Biochemist: The target is 2-amino-4-hydroxy-6-hydroxymethyldihydropteridine diphosphokinase from Moraxella.

Target sequence: MAIKTVLLGLGSNVCQDKLNQGILLLGSLGSCVVSDVISGQDYTACSRRTYDNVCLLLSLTHANELVDLLDIFKKIEIQCGRDSRRKTAQYDYEVAMDIDVLAWQIGDDWHADGRRLPLKPHEKIAAKQVAKQLFDWGVIY

Starting minibinder sequence: MSLAMRLVEAVKSILDSPKRSSEQLRLTEAAVRRQLAQLEAAGDDDEETKRAIEELRTLLATLRERAERQEAEERRRQ

This is the structural model for those sequences.
């Protein structure tokens, strides 16, 4: 089933530069509507770093299968960071830039991974900026 | 910071990075073209955004030149 639109969550605890690289590169796949950066403390308490999050609504130029999109997103993650999970002497984990699929559109219908709901507070703030209608429809919460 | 300025910084960072493959540079070029078209169509009169759009046009030219050089280099290696 071909996907027309995706709602993505991008996160980094390294620097906003990596988020901006991800946003830029995702634009090769279609048009982007991008939220403000929502910054906060890492909820796991496994890092002393600030965690930065954006949400991005991507309207694909060409409809893709979910498996193919996940491959592309993985390649973008790699290009934006050398080794996003490498432990440094000062830190438990570095997350250079992660791309999460929060919701996706097939035809006129939207879907979300129920295991990720409800969205974390920072995800809700960012997602409402770019996809408020999905909250109104109850697709995400 | 405006989205346009965030994109300027991203392109500069990619151009300053260790050597990239021609495929990576062409992906970046395509992304800049598409994002620039969207920014221009939005018609934002904000001075920061207008300045960033001009800078993106310059960076796009640099990306094209870099990608062409990298493609030629890769062809030589066969």
């Amino acid at each position: 089933m071909a996907i027309k639109t995706v709602l993505l969550g991008l996160g980094s605890n390294v620097c906003q530069d990596k988020l901006n690289q991800g946003i830029l590169l995702l634009g090769s796949l279609g048009s982007c509507v991008v939220s403000d950066v929502i910054s906060g403390q890492d909820y796991t308490a496994c890092s002393r770093r600030t965690y930065d999050n954006v949400c991005l609504l991507l309207s694909l130029t060409h409809a893709n299968e979910l498996v193919d999109l996940l491959d592309i997103f993985k390649k973008i993650e790699i290009q934006c960071g050398r080794d996003s999970r490498r432990k440094t002497a000062q830190y438990d984990y570095e997350v250079a830039m992660d791309i999460d699929v929060l919701a996706w559109q097939i035809g006129d219908d939207w879907h979300a991974d129920g295991r990720r709901l409800p969205l974390k507070p920072h995800e809700k703030i960012a997602a409402k900026q770019v996809a408020k209608q999905l909250f109104d429809w109850g697709v995400i919460y | 910071m405006s989205l346009a300025m965030r994109l300027v910084e991203a392109v500069k960072s990619i151009l300053d990075s260790p050597k990239r493959s021609s495929e990576q540079l062409r992906l970046t070029e395509a992304a800049v073209r598409r994002q620039l078209a969207q920014l221009e169509a939005a018609g934002d009169d904000d001075e920061e955004t207008k300045r960033a759009i001009e800078e993106l046009r310059t960076l796009l030219a640099t990306l094209r030149e870099r990608a062409e050089r990298q493609e030629a280099e890769e062809r030589r290696r066969q």

Structural biologist: All structures and binding effects here are computed, not measured, and may be mistaken.

Biochemist: What does V11I+I14Y do, in the binder's first helix?

Structural biologist: It is predicted to destabilize the complex severely. In the starting design, V11 rests against the target's L24 and I14 against its Q21, whereas the variant has no reliable placement on the target. Both substitutions add bulk, so crowding is plausible, but neither can be singled out.

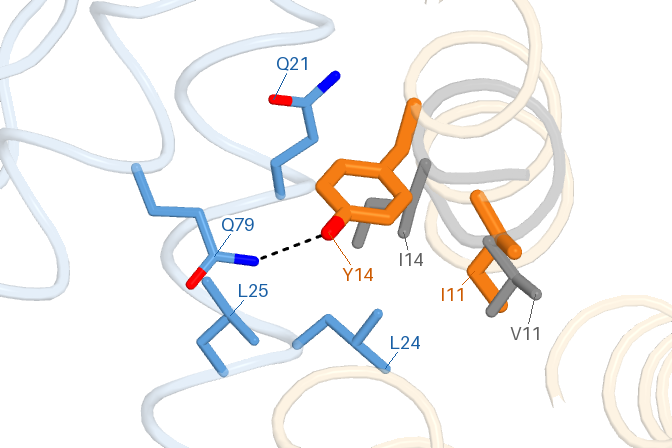
V11I+I14Y near the target's Q21, L24 and L25, with old side chains gray, new ones orange and target residues blue. Dashes in these pictures mark polar contacts in a single prediction; the description keeps to bonds found in a majority of the models.

Biochemist: And T28S+Q38R, in the second helix?

Structural biologist: The predicted effect is strongly negative. T28 only grazes the target, but Q38 lies against the target's S31 and hydrogen-bonds to the backbone of its C32. A longer, charged arginine may not reproduce that fit, though the modelled binding mode is too uncertain to tell.

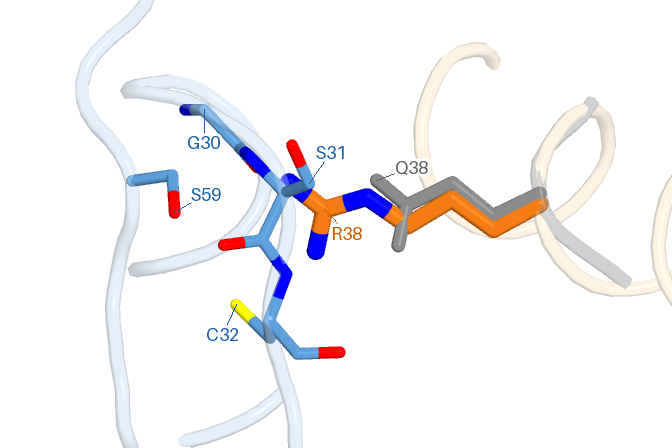
Q38R, overlaid on the earlier design's pose, beside the target's G30, S31 and C32.

Biochemist: How does R34D fare, also in the second helix?

Structural biologist: It is predicted to destabilize the complex. Arginine hydrogen-bonds to the target's G27 backbone and T61, and lies over its G30. Aspartate, short and unable to donate side-chain hydrogen bonds, only rests on the target's S28. New contacts elsewhere, including to the target's Q79, apparently do not compensate.

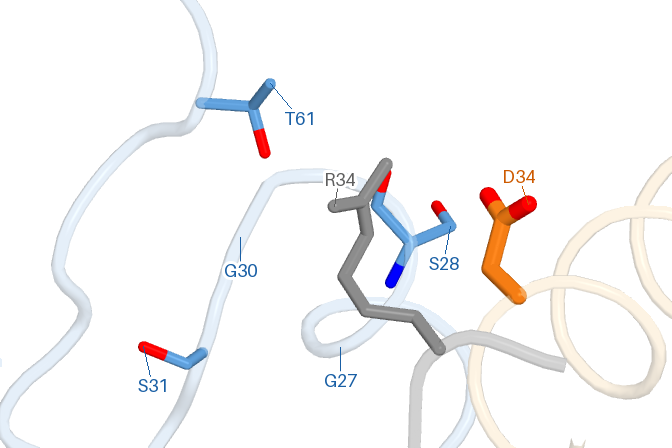
R34D with the target's G27, S28, G30 and T61.

Biochemist: What about L7Y+V11P in the first helix?

Structural biologist: A large destabilization is predicted. The binder's L7 and V11 both cover the target's L24, and with them replaced no dependable arrangement emerges. Proline disrupts helical backbone hydrogen bonding and tyrosine needs more room than leucine, so either could be responsible.

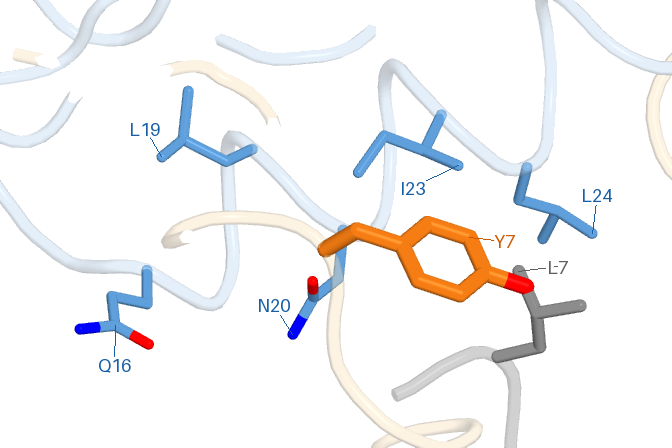
L7Y, superimposed on the earlier design's pose, near the target's N20, I23 and L24.

Biochemist: What happens with R6E+R20H, in the first helix and the loop after it?

Structural biologist: The predicted effect is negative, and large. R6 leans on the target's N20 and hydrogen-bonds to it, while R20 just brushes the target's Q21 and Q79. The variant cannot be placed with certainty. Reversing the charge at the better-connected position 6 is a plausible cause, but it is not isolated.

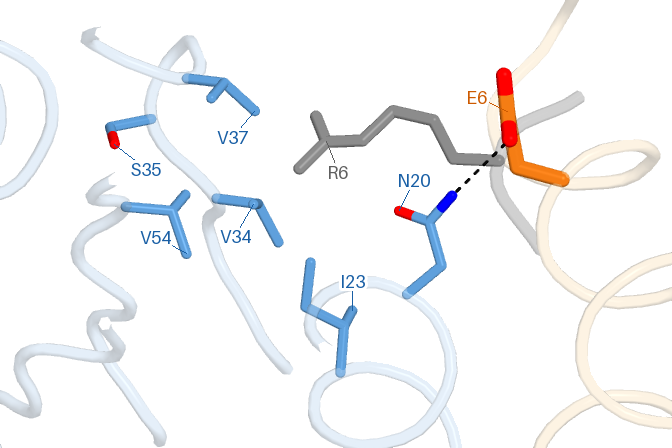
R6E near the target's N20, I23 and V34.

Biochemist: And Q24N+T28I, in the second helix?

Structural biologist: This pair is predicted to destabilize the complex. The binder's Q24 sits against the target's Q79, which the shorter asparagine scarcely reaches. Isoleucine at 28, like threonine, only skims the target's L24 and L25, and the binder's V32 replaces V11 against that L24. The shortened reach may matter, but the substitutions cannot be separated.

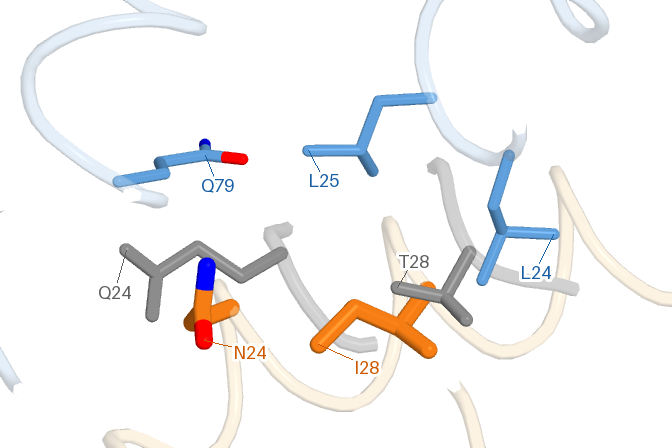
Q24N+T28I with the target's L24, L25 and Q79.

Biochemist: What does L27M+A30Q give, further along that helix?

Structural biologist: It is predicted to stabilize the complex, and becomes the working design. Glutamine at 30 reaches the target's S28, where alanine makes no lasting contact. Methionine trades leucine's packing on the target's L25 and S28 for a lighter touch extending to I76 and Q79. The added reach of either side chain could explain the gain.

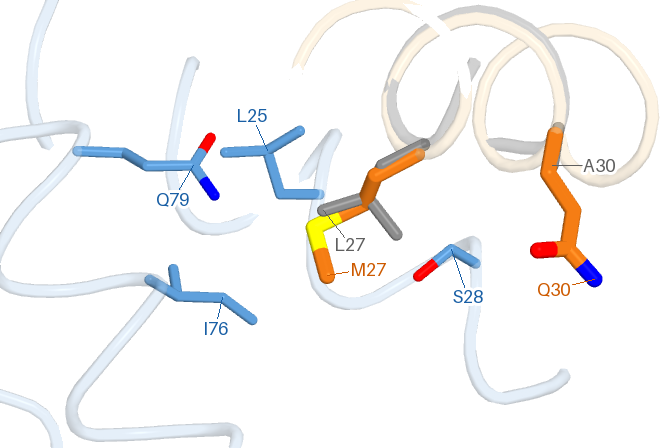
L27M+A30Q with the target's L25, S28, I76 and Q79.

Biochemist: With those in place, what about A10S in the first helix?

Structural biologist: The predicted effect is strongly negative. Alanine nestles among the target's N20, Q21 and L24. Serine keeps touching N20 and Q21 and adds backbone hydrogen bonding there, but loses L24. I infer that this snug site prefers a nonpolar methyl group, and that hydrogen bonding does not repay the cost of burying a hydroxyl.

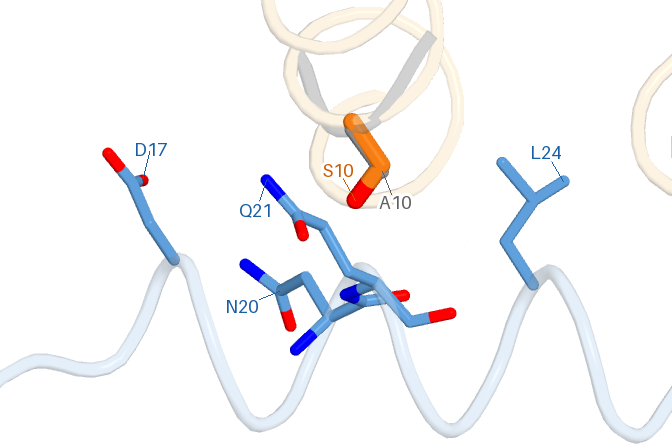
A10S among the target's N20, Q21 and L24.

Biochemist: And A10L+Q30E?

Structural biologist: That is predicted to destabilize the complex greatly. The working design has A10 tucked against the target helix and Q30 on the target's S28, but the variant has no trustworthy binding mode. Together with the serine result, this suggests that position 10 needs to be both small and nonpolar, although the new charge at 30 could also contribute.

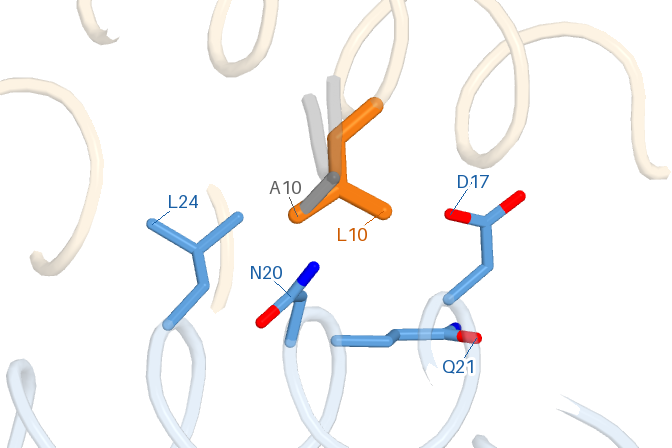
A10L among the target's N20, Q21 and L24.

Biochemist: What does Q24I do on its own?

Structural biologist: Its predicted effect is positive, so it joins the working design. Isoleucine lies against the target's Q79, as glutamine does. The binder's L7 gains contact with the target's I23, while the binder's S13 loses its hydrogen bond to the target's Q21 and the binder's Q35 lets go. A nonpolar side chain may cover Q79's methylene groups better, but the contacts alone do not explain the gain.

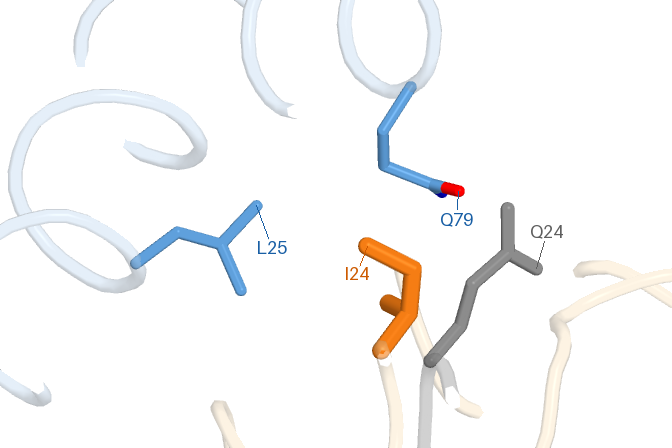
Q24I beside the target's L25 and Q79.

Biochemist: How about R34N+Q35Y, neighbors in the second helix?

Structural biologist: The pair is predicted to stabilize the complex and is carried forward. Asparagine gives up arginine's contacts with the target's G30 and T61, but hydrogen-bonds to the backbone of G27 as well as S28. Unlike aspartate, its amide can donate to backbone carbonyls.

Tyrosine replaces a disengaged glutamine, spreading over the target's I23, L24, G27 and C32 and hydrogen-bonding to the I23 backbone. Glycine's lack of a side chain probably leaves room for the ring. The binder's S13 also regains the target's Q21 while losing its D17. Neither substitution can take the credit alone.

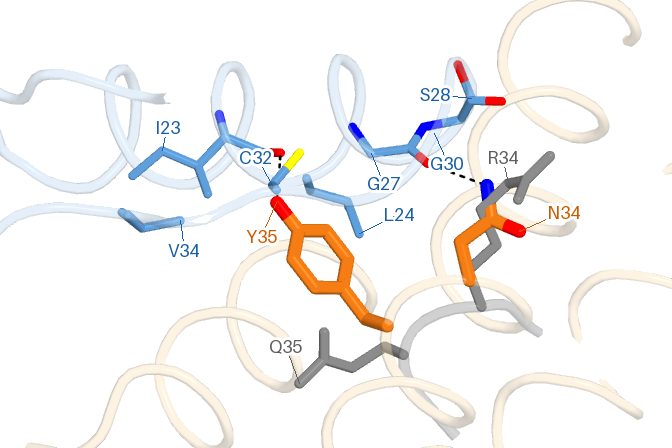
R34N+Q35Y with the target's I23, L24, G27, S28 and C32.

Biochemist: What comes of S13N+E23V, one in each of those helices?

Structural biologist: The predicted effect is neutral, and the working design stays. Serine's hydrogen bond to the target's Q21 gives way to a faint touch on its D17, and valine removes the salt bridge from the binder's E23 to the target's K75. Such polar contacts may be worth little when water can replace them.

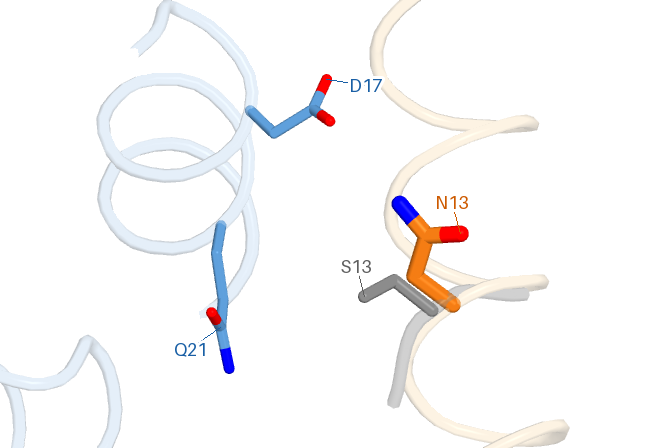
S13N near the target's D17 and Q21.

Biochemist: And R20T+Q38N?

Structural biologist: Predicted stability is about unchanged, so neither is kept. By now R20 rests on the target's Q79, and threonine loses that contact. Asparagine at 38 retains the hydrogen bond to the target's S31, but not the packing there or the bond to the C32 backbone. A shorter amide seems adequate.

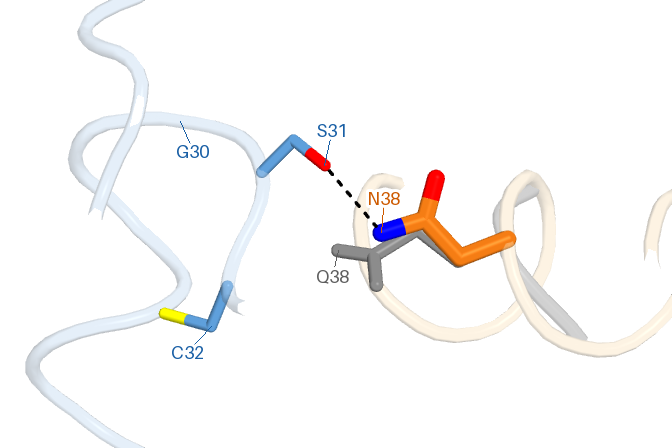
Q38N beside the target's G30, S31 and C32.

Biochemist: What about R20Q alone?

Structural biologist: It is predicted to leave the complex about as stable, and is not adopted. Glutamine hydrogen-bonds to the target's Q79 instead of packing against it, while the binder's A10 loses contact with the target's Q21. This loop position appears tolerant, which points toward R6E as the likelier problem in R6E+R20H.

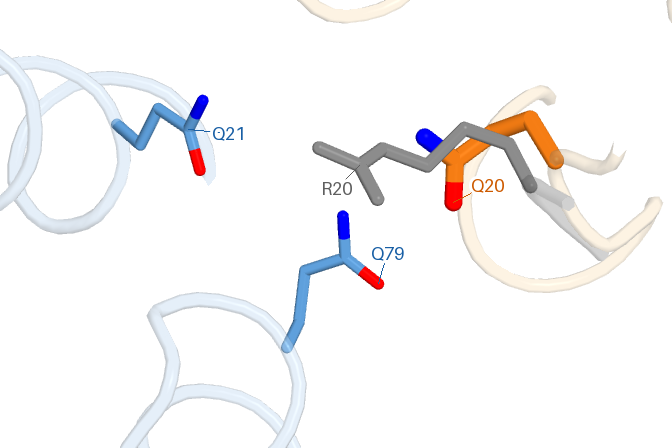
R20Q near the target's Q21 and Q79.

Biochemist: How does R6H+Q38F fare?

Structural biologist: The predicted effect is negative. Histidine preserves arginine's packing and hydrogen bonding at the target's N20, but phenylalanine loses glutamine's hold on the target's S31 and C32. The binder's T28 and Y35 also lose contact with the target's L24 and I23, respectively. I suspect the phenyl ring, which cannot hydrogen-bond to this strand, though it is not isolated.

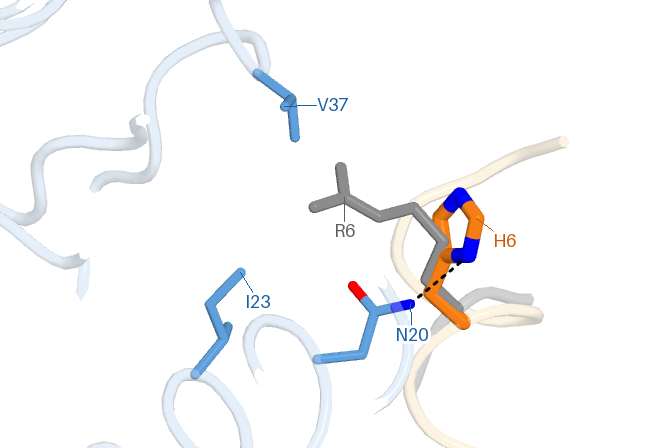
R6H with the target's N20, I23 and V37.

Biochemist: And S13D, in the first helix?

Structural biologist: No appreciable change in stability is predicted, and serine stays. Aspartate loses the hydrogen bond to the target's Q21 and brings a negative charge near its D17. Repulsion might be expected, so the contacts do not account for this result; water may screen the charges.

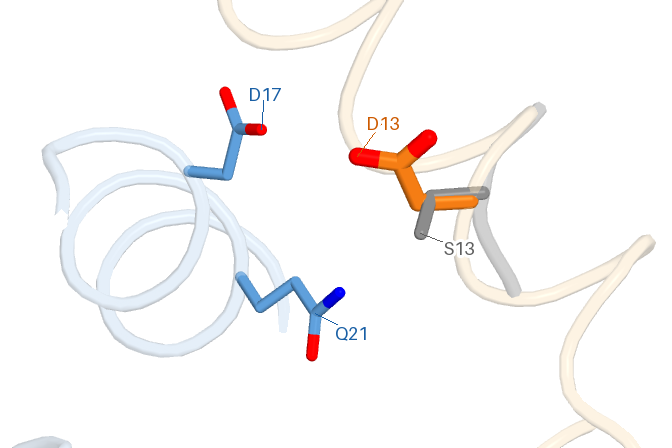
S13D near the target's D17 and Q21.

Biochemist: Which design comes out best overall?

Structural biologist: The one carrying Q24I+L27M+A30Q+R34N+Q35Y. It is predicted to form a much more stable complex than the starting design, with a confidently modelled interface.

Its sequence: MSLAMRLVEAVKSILDSPKRSSEILRMTEQAVRNYLAQLEAAGDDDEETKRAIEELRTLLATLRERAERQEAEERRRQ

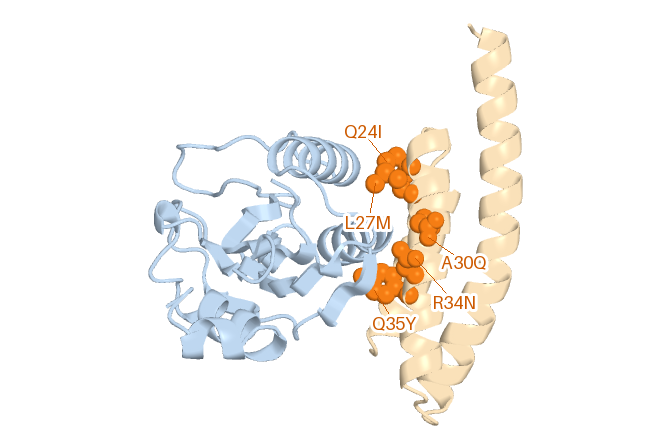
The whole final complex, with the target pale blue, the binder pale orange and side chains that differ from the start as orange spheres.

Biochemist: So what does this target want from a binder?

Structural biologist: The predictions favor nonpolar cover for the target's L24, supplied by the binder's L7, A10, V11, T28, A31 and Y35. Alanine at 10 is the clearest preference. Nearby, the binder's R6 hydrogen-bonds to the target's N20, and its L3 and I14 rest on the target's V34 and L25.

On the second helix, they favor hydrophobic side chains at 24 and 27, facing the target's Q79 and I76, and an aromatic ring at 35 over its G27. Neutral amides suit the rest: binder position 30 against the target's S28, 34 at its G27 and S28 backbone, and 38 at its S31. The preferences at 27, 30, 34, 35 and 38 rest on paired substitutions, so they are less certain. Binder positions 13, 20 and 23 look forgiving.

The predictions argue against serine at 10 and aspartate at 34. From paired changes, they also caution against extra bulk at 7, 10, 11 and 14, proline within the first helix, glutamate at 6, and arginine or phenylalanine at 38.